Nanobody Edits Against a Prophage Protein: Worked Problems

The target is the Lj965 prophage protein from Methanosarcinaceae, and the binder is a nanobody, numbered sequentially along its chain.

Target sequence: MSTLTNEEAKNYCRMEKKYLGNNMFYMPGEVHIPLHSVDRECEFILTVRINRVELTKASFQNRVRKSVVLLRIDLGGRMHRNPNHEDVPCPHIHIYKDGYDARWAYPLPSEFSDPSDAFKTLQEFMDYCNITLKPPIQKGLELY

Starting nanobody sequence: EVQLVESGGGLVQAGGSLRLSCVASGIDISTDEMAWYRQPPGNERDWVATIYGGRTYYADSVKGRFTVSRDNAKNTLYLQMNSLEPEDTATYYCWDAFDFIWGQGTLVTVSS

Modelled complex:
Amino acid sequence: MSTLTNEEAKNYCRMEKKYLGNNMFYMPGEVHIPLHSVDRECEFILTVRINRVELTKASFQNRVRKSVVLLRIDLGGRMHRNPNHEDVPCPHIHIYKDGYDARWAYPLPSEFSDPSDAFKTLQEFMDYCNITLKPPIQKGLELY
Amino acid sequence: EVQLVESGGGLVQAGGSLRLSCVASGIDISTDEMAWYRQPPGNERDWVATIYGGRTYYADSVKGRFTVSRDNAKNTLYLQMNSLEPEDTATYYCWDAFDFIWGQGTLVTVSS
């Protein structure tokens, strides 16, 4: 497992990220989308999950070095207990902290204007992660 | 005390099969997003498979060969690995995505 300093994690969070593939992605469901830094020296993974039954239940996450979670938003799920034993209600954002992985969660920042709308929140999350060339993710109407 | 404990690793010939287990205690994993990762020698830990919401997802390198499942009565996550190749050699970890909890790992060695 890779350990990042807080400064490294901040730098990765700020780094411009681009989707360089040719795939179209559909929600609800779950996808793992590779992203690259502008110079292609750093790889990131955007994980997008929207529940097929409870469409307000979703999780959006950005990882570096294949497994290190930088940021994650949880919508419509359970409370999270922080390392200081305080509970943070959902929705919340997890932010990487050296020595804690992404175990620290906080209320959503004001950049997230409507957490009841998972697709809007996804677009805002990609902006928050500085994903400037976004993977094409569409709302799909699926028959069960 | 929340713990995830992997077992079932070992030495196997190429083309063989293994089933890994991850037993959870102190946490109920029945509805959690659970995943398997693997760390090849000298490399970063890399995603293998996820189970969540009655669905499973796989890395391209393992599709069709590996199957993730769980037994909620035993609070246990499984990884069935078939048609093993030397490049599958790694320490395999289970991970609970809701609480960011890793197991200790179980070593799989695939000989040619």

Every structure and every outcome below is computed; none of it has been measured.

1. Problem: Three replacements are made together in the starting nanobody: E to D at position 33, Y to E at position 52 and Y to F at position 57. Judge the variant: is binding to the target predicted to drop?

Solution: No, it is predicted to climb, so all three replacements are carried forward. Position 33 is in CDR1, and the other two are in CDR2. E33 already forms a salt bridge with the target's R49, but it also sits near the target's E30, a like charge. D33 keeps the salt bridge, and that clash is no longer seen. Y52 only packs against R49, while E52 adds a salt bridge to it and a hydrogen bond to the target's N51, though E52 now lies close to E30 itself. F57 still packs on E30 and reaches the target's G29 as well. Extra acid-to-arginine pairing may help, but the three changes arrive together and none can be credited alone.

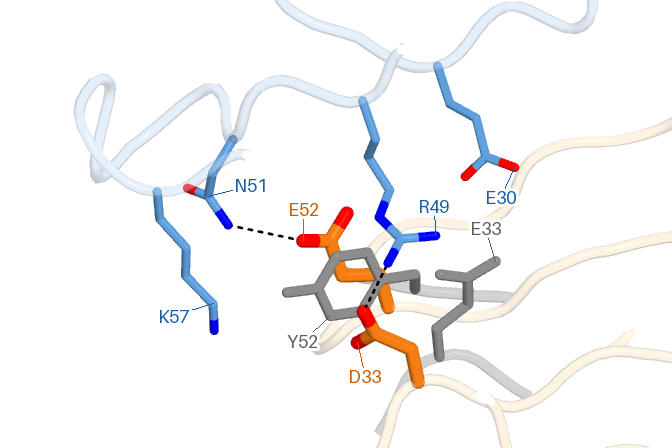
Close-up of Y52E and E33D near target residues E30, R49, N51 and K57, with the old side chains in gray, the new ones in orange and the target in blue. Here and below, any dashes link polar atoms that lie close in one sampled model; the text goes by what most predictions agree on, which may be fewer bonds.

2. Problem: In the running best, T becomes R at position 50, in CDR2. For predicted binding to the target, is this variant an upgrade or a downgrade?

Solution: A downgrade, by prediction, so T50 stays. T50 is a small side chain that hydrogen-bonds to the target's E30 and packs against it. R50 trades this for a salt bridge with E30, which sounds like a gain, but the new positive charge also lies close to the target's R49. Elsewhere, the binder's T31 loses its hydrogen bond to the target's R78, and E52 no longer packs on R49. A likely reason for the result is that repulsion from R49 offsets the attraction to E30.

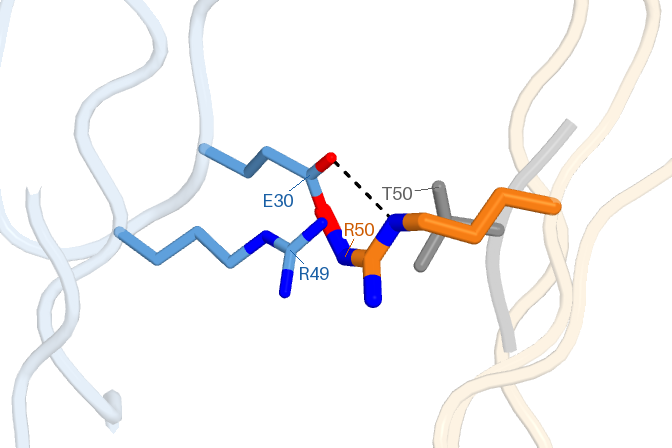
Close-up of T50R beside target residues E30 and R49.

3. Problem: The same CDR2 position is tried again in the running best, this time with T to I at position 50. Would this variant be predicted to bind the target better or worse than the running best?

Solution: Much worse than the running best, according to the prediction, and T50 is kept. I50 is close in size to threonine but has no polar group in its side chain. The hydrogen bond to the target's E30 disappears, and only slight contact remains with the target's E30, H32 and R49. The inference is that a greasy side chain leaves the charged E30 without a polar partner.

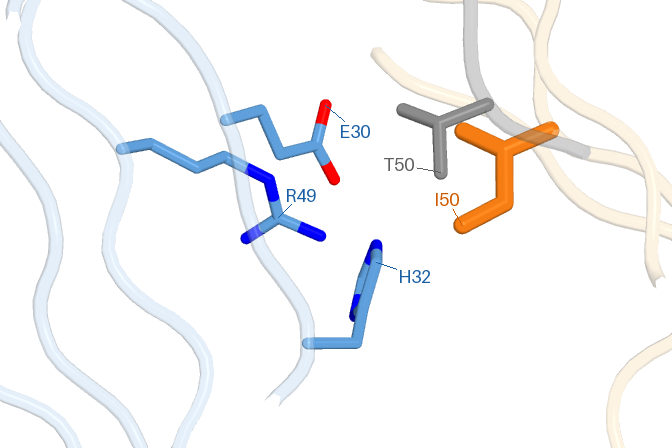
Close-up of T50I beside target residues E30, H32 and R49.

4. Problem: Now CDR3 changes, with F to E at position 100 in the running best. Pick the right word for this variant's predicted binding: stronger or weaker?

Solution: Weaker, and by a large predicted margin, so F100 stays. F100 packs against five target residues, V69, R72, H94, A102 and R103, and its backbone also hydrogen-bonds to R103. Two of those neighbors are arginines, so an acid might look inviting. Yet the model with E100 does not settle into a reliable arrangement, so there are no new contacts to interpret. Losing a broad aromatic surface is a plausible cause, but only an inference.

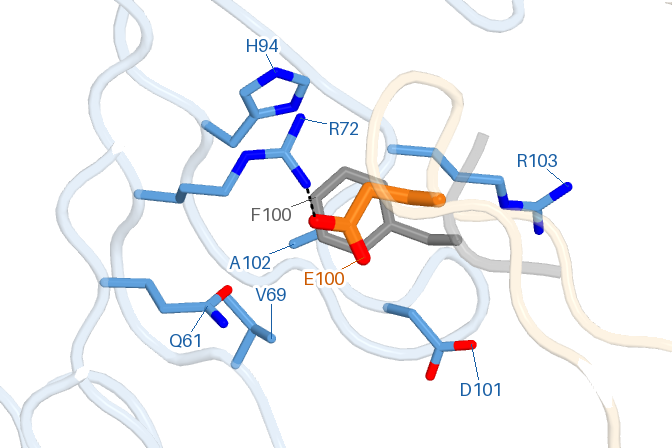
Close-up of F100E among target residues Q61, V69, R72, H94, D101, A102 and R103.

5. Problem: Three replacements go into the running best at once: D to N at position 32 in CDR1, F to L at position 57 in CDR2 and F to Y at position 100 in CDR3. Judge the variant: is binding to the target predicted to drop?

Solution: Yes, it is predicted to drop sharply, and none of the three is carried forward. Before the change, D32 forms a salt bridge with the target's R78, F57 packs on the target's G29 and E30, and F100 fills its place among V69, R72, H94, A102 and R103. Afterwards the modelled complex is too uncertain to read any of these contacts. N32 does lack the charge needed for a salt bridge, but the contacts cannot show which replacement does the damage.

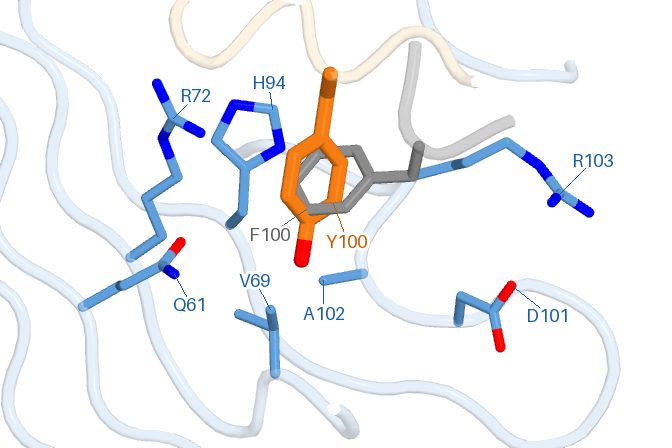
Close-up of F100Y among target residues Q61, V69, R72, H94, D101, A102 and R103.

6. Problem: Position 100 is changed alone, from F to L, in the running best. For predicted binding to the target, is this variant an upgrade or a downgrade?

Solution: A downgrade, and a large one by prediction, so F100 remains. This time the new contacts can be read. L100 still packs on the target's R72, H94, A102 and R103, but it loses V69, and the backbone hydrogen bond to R103 goes too. In CDR2, E52 also stops packing on the target's R49. Leucine is greasy but smaller than phenylalanine and not aromatic, so it probably fills this site less well.

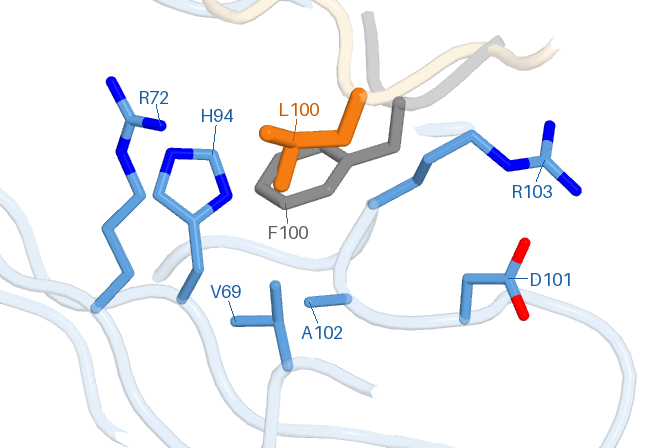
Close-up of F100L among target residues V69, R72, H94, D101, A102 and R103.

7. Problem: The running best receives T to W at position 31 and D to E at position 33, both in CDR1, along with F to H at position 57 in CDR2. Would this variant be predicted to bind the target better or worse than the running best?

Solution: Worse than the running best, by prediction, so all three positions revert. T31 hydrogen-bonds to the target's R78, whereas the much larger W31 makes only glancing contact with it. E33 keeps the salt bridge to the target's R49 but again comes close to E30, a like charge. H57 still packs on E30 but no longer on G29. In partial compensation, E52 gains a salt bridge with the target's K57 and moves clear of E30. The losses may outweigh that gain, but no single replacement can be blamed.

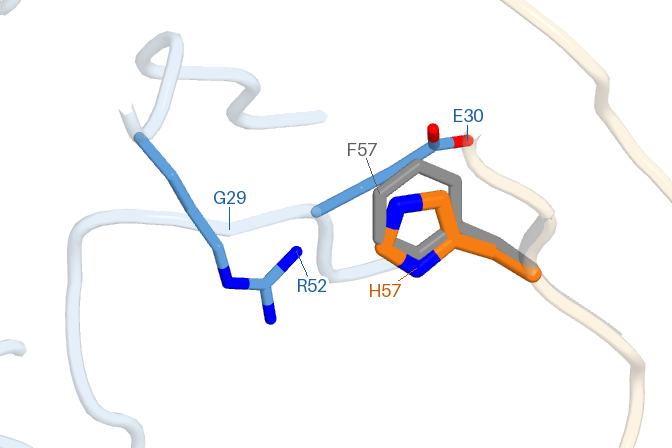
Close-up of F57H beside target residues G29, E30 and R52.

8. Problem: Position 31 in CDR1 is changed alone, from T to I, in the running best. Pick the right word for this variant's predicted binding: stronger or weaker?

Solution: Stronger, the prediction says, so I31 is carried forward. T31 makes a hydrogen bond to the target's R78. I31 cannot do that with its side chain, and packs against R78 instead. The carbon-rich part of an arginine side chain can accept a greasy neighbor, which may be why giving up a polar contact costs nothing here.

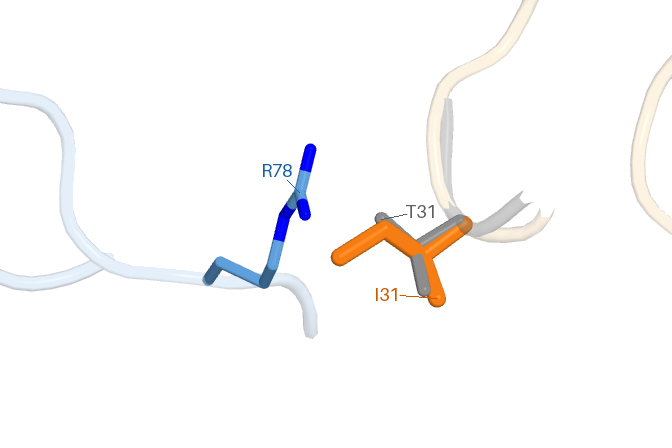
Close-up of T31I beside target residue R78.

9. Problem: Three replacements enter the running best: R to N at position 55 and F to Q at position 57, both in CDR2, and D to L at position 99 in CDR3. Judge the variant: is binding to the target predicted to drop?

Solution: Yes, a large drop is predicted, and the running best is unchanged. R55 sits near the target's R52, so removing its positive charge might seem helpful. F57 packs on the target's G29 and E30, and the backbone of D99 hydrogen-bonds to the target's R103. With all three replaced, the model gives no dependable placement. Q57 gives up an aromatic ring, but the group as a whole fails, and the contacts do not say why.

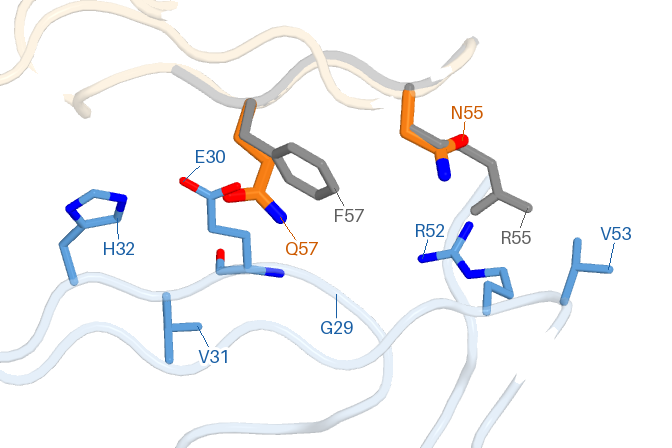
Close-up of F57Q and R55N laid onto the earlier design's pose, near target residues G29, E30, V31, H32, R52 and V53.

10. Problem: Another trio goes into the running best: T to S at position 50 and F to L at position 57 in CDR2, with D to Y at position 99 in CDR3. For predicted binding to the target, is this variant an upgrade or a downgrade?

Solution: A steep downgrade, by prediction, and nothing is carried forward. S50 retains a hydroxyl like the one on T50, which hydrogen-bonds to the target's E30, so that swap looks mild on paper. L57 replaces the ring that packs on the target's G29 and E30, and Y99 replaces an acid whose backbone bonds to the target's R103. The interface is not modelled reliably, so the result cannot be pinned on any one of them.

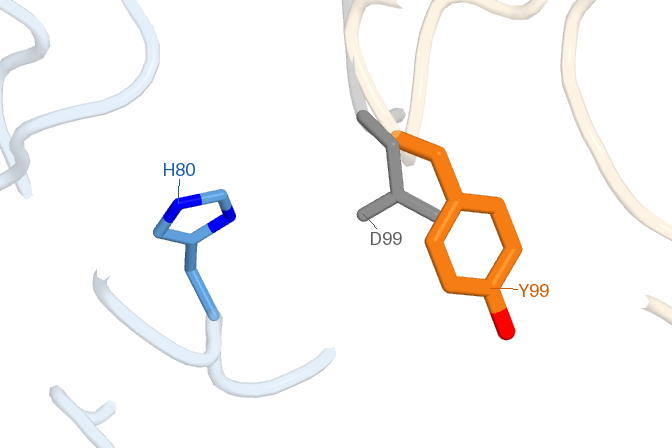
Close-up of D99Y laid onto the earlier design's pose, near target residue H80.

11. Problem: In CDR3 of the running best, F becomes Y at position 98, with nothing else altered. Would this variant be predicted to bind the target better or worse than the running best?

Solution: Better than the running best, as predicted, so Y98 is carried forward. F98 packs on the target's R78. Y98 keeps that contact, adds packing on the target's H80, and its side chain hydrogen-bonds to the backbone of the target's M79. Tyrosine is phenylalanine plus a hydroxyl, so the likely benefit is a polar contact gained without giving up the ring.

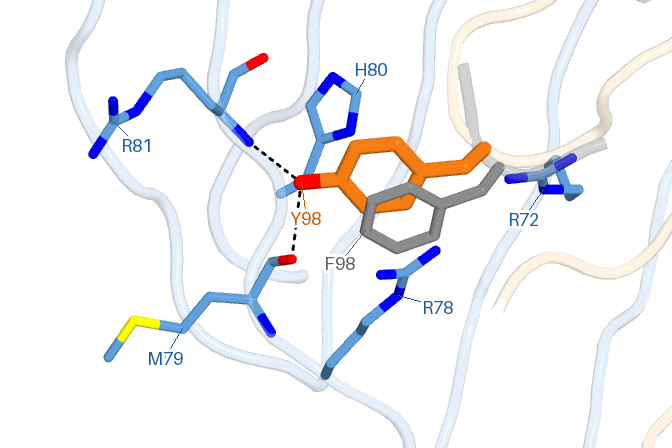
Close-up of F98Y beside target residues R72, R78, M79, H80 and R81.

12. Problem: In the running best, I becomes L at position 31 in CDR1. Pick the right word for this variant's predicted binding: stronger or weaker?

Solution: Neither; the two are predicted to be about equal, and I31 is retained. I31 packs on the target's R78, while L31 touches it only lightly. The two side chains have the same size and the same greasy character, which may explain why the exchange matters so little. The weaker contact does not turn into a worse outcome.

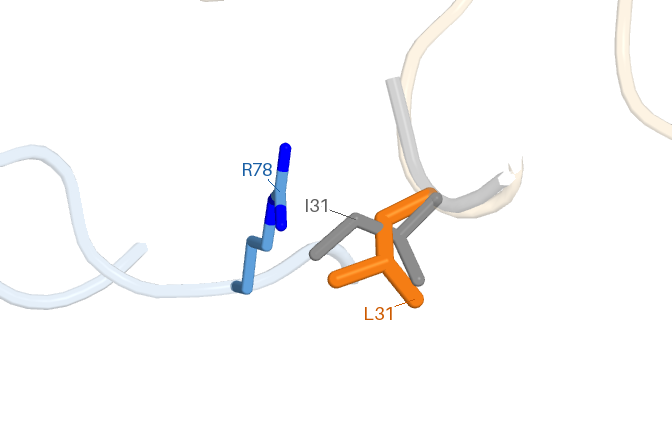
Close-up of I31L beside target residue R78.

13. Problem: Three replacements are combined in the running best: I to Y at position 31 in CDR1, F to Y at position 57 in CDR2 and Y to R at position 98 in CDR3. Judge the variant: is binding to the target predicted to drop?

Solution: No, it is predicted to hold steady, but without an improvement the running best stays as it is. Y31 has only slight contact with the target's R78, where I31 packs. Y57 packs on the target's G29 and E30 just as F57 does. R98 loses the hydrogen bond to M79's backbone and the packing on H80, and places a positive charge near R78. That last change looks unfavorable, so the level result is not explained by the contacts.

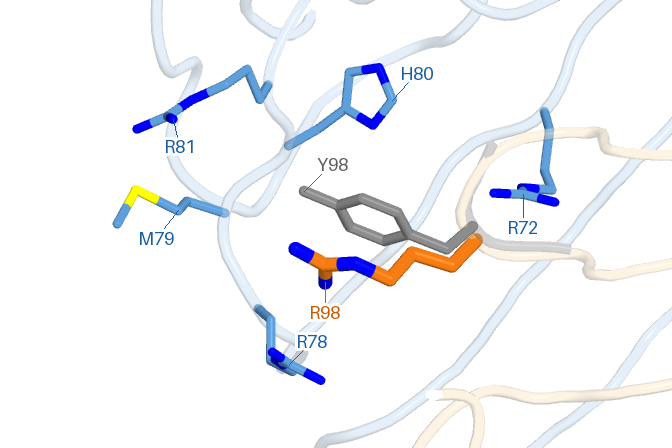
Close-up of Y98R beside target residues R72, R78, M79, H80 and R81.

14. Problem: Position 57 in CDR2 is changed alone, from F to D, in the running best. For predicted binding to the target, is this variant an upgrade or a downgrade?

Solution: A downgrade, by prediction, so F57 stays. F57 packs on the target's G29 and E30. D57 keeps some packing on E30 but loses G29, and it sets a negative charge beside the negative E30. Repulsion between the two acids, together with the lost ring, is the probable reason.

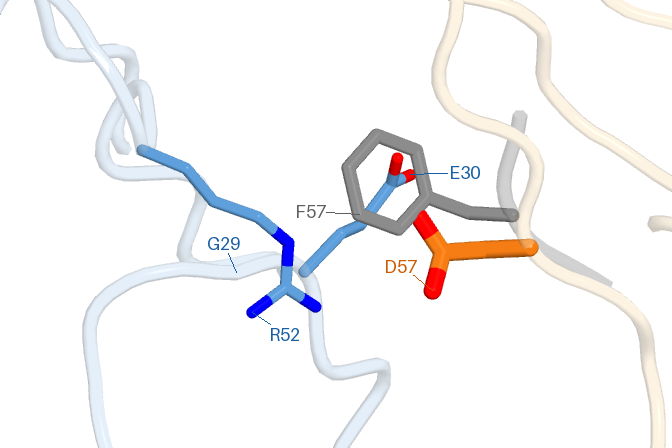
Close-up of F57D beside target residues G29, E30 and R52.

15. Problem: The running best takes D to Y at position 32 in CDR1, E to Q at position 52 in CDR2 and Y to H at position 98 in CDR3. Would this variant be predicted to bind the target better or worse than the running best?

Solution: Worse than the running best, on prediction, and all three are dropped. D32 forms a salt bridge with the target's R78, and Y32 has no lasting contact with the target. E52 by now only grazes the target's R49, N51 and K57, and Q52 grazes R49 alone. Y98 loses its packing and its hydrogen bond to M79's backbone, leaving H98 with light contact. The lost charge pairing at R78 may contribute, but the replacements are not separated.

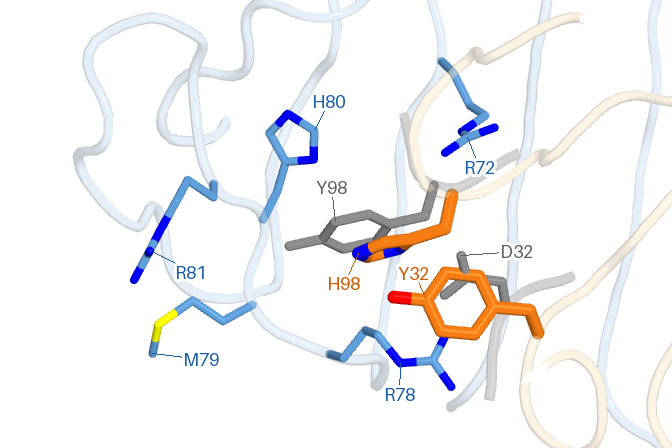
Close-up of Y98H and D32Y near target residues R72, R78, M79, H80 and R81.

16. Problem: The running best is given I to S at position 31 and D to E at position 33 in CDR1, plus F to D at position 57 in CDR2. Pick the right word for this variant's predicted binding: stronger or weaker?

Solution: Weaker, with a large predicted loss, so the running best stands. S31 swaps packing on the target's R78 for a hydrogen bond to it. E33 keeps the salt bridge with the target's R49 but sits near E30, and D57 brings a second acid close to E30 while losing the packing on G29 and E30. The binder's W95 gains packing on the target's V69, which does not rescue the variant. F57D is already predicted to hurt alone; crowding negative charge around E30 may deepen the loss, though the shares of the other two are unknown.

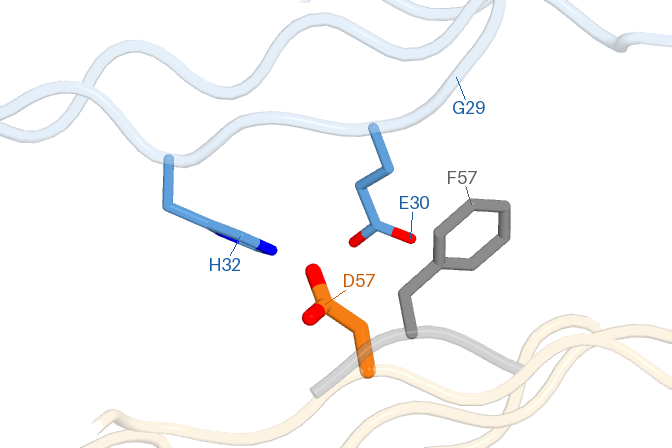
Close-up of F57D beside target residues G29, E30 and H32.

17. Problem: Three replacements enter the running best: R to P at position 55 in CDR2, with Y to H at position 98 and F to Y at position 100 in CDR3. Judge the variant: is binding to the target predicted to drop?

Solution: Yes, it is predicted to fall a long way, and none of the three is kept. R55 packs on the target's R52 despite their like charges, while P55 has no stable contact. H98 packs on and hydrogen-bonds to the target's R78, but loses H80 and the bond to M79's backbone. Y100 still packs on V69, H94, A102 and R103, yet loses R72 and the backbone hydrogen bond to R103. Fewer contacts overall may account for the drop, with no way to divide it among the three.

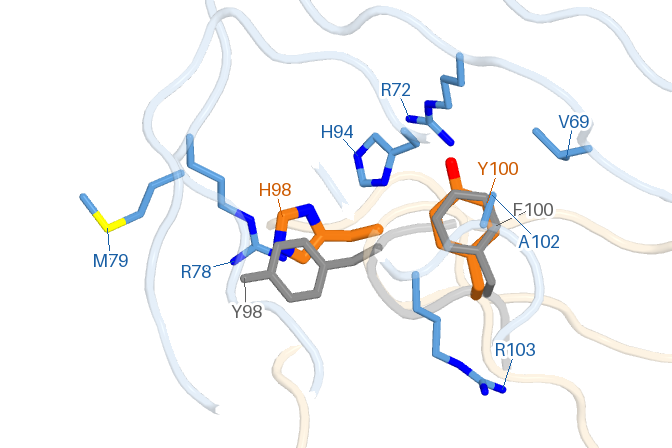
Close-up of F100Y and Y98H near target residues V69, R72, R78, M79, H94, A102 and R103.

The best design overall is therefore the running best reached with F98Y. It carries T31I, E33D, Y52E, Y57F and F98Y, and is predicted to bind far better than the starting nanobody.

Final nanobody sequence: EVQLVESGGGLVQAGGSLRLSCVASGIDISIDDMAWYRQPPGNERDWVATIEGGRTFYADSVKGRFTVSRDNAKNTLYLQMNSLEPEDTATYYCWDAYDFIWGQGTLVTVSS

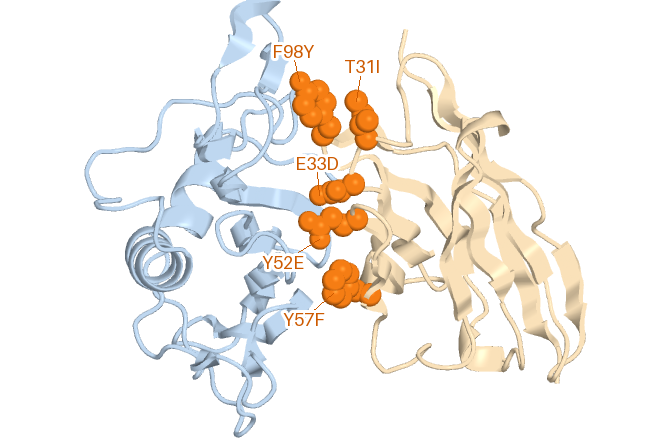
The whole final complex, with the target in pale blue, the binder in pale orange and the side chains that differ from the start shown as orange spheres.

What does this target want from a binder? The predictions favor a large aromatic side chain at position 100, set among the target's V69, R72, H94, A102 and R103. Phenylalanine is the best found; glutamate and leucine each cost a great deal alone, and tyrosine appears only in groups that fail. At position 98, tyrosine is favored over phenylalanine, because it keeps the ring and reaches M79's backbone.

Position 50 calls for a small side chain that can hydrogen-bond to the target's E30. Isoleucine and arginine both lose there, and serine is untested alone. Position 57 suits an aromatic ring over G29 and E30, and an acid there is best avoided. At position 31, isoleucine is favored over threonine against R78, and leucine does about as well.

Acids at positions 32 and 33 pair with the target's R78 and R49. Aspartate at 33 looks preferable to glutamate, which tends to crowd E30, but that comparison always comes with other edits. The evidence at positions 52, 55 and 99 is likewise only from groups. In the framework, Y37, E44, R45, D46 and W47 also touch the target, with D46 forming a salt bridge to K66; none of them is varied, so keeping them is the cautious choice. Overall, the predictions favor acids facing the target's arginines and lysines, polar but not acidic groups near E30, and a well-filled aromatic site at position 100.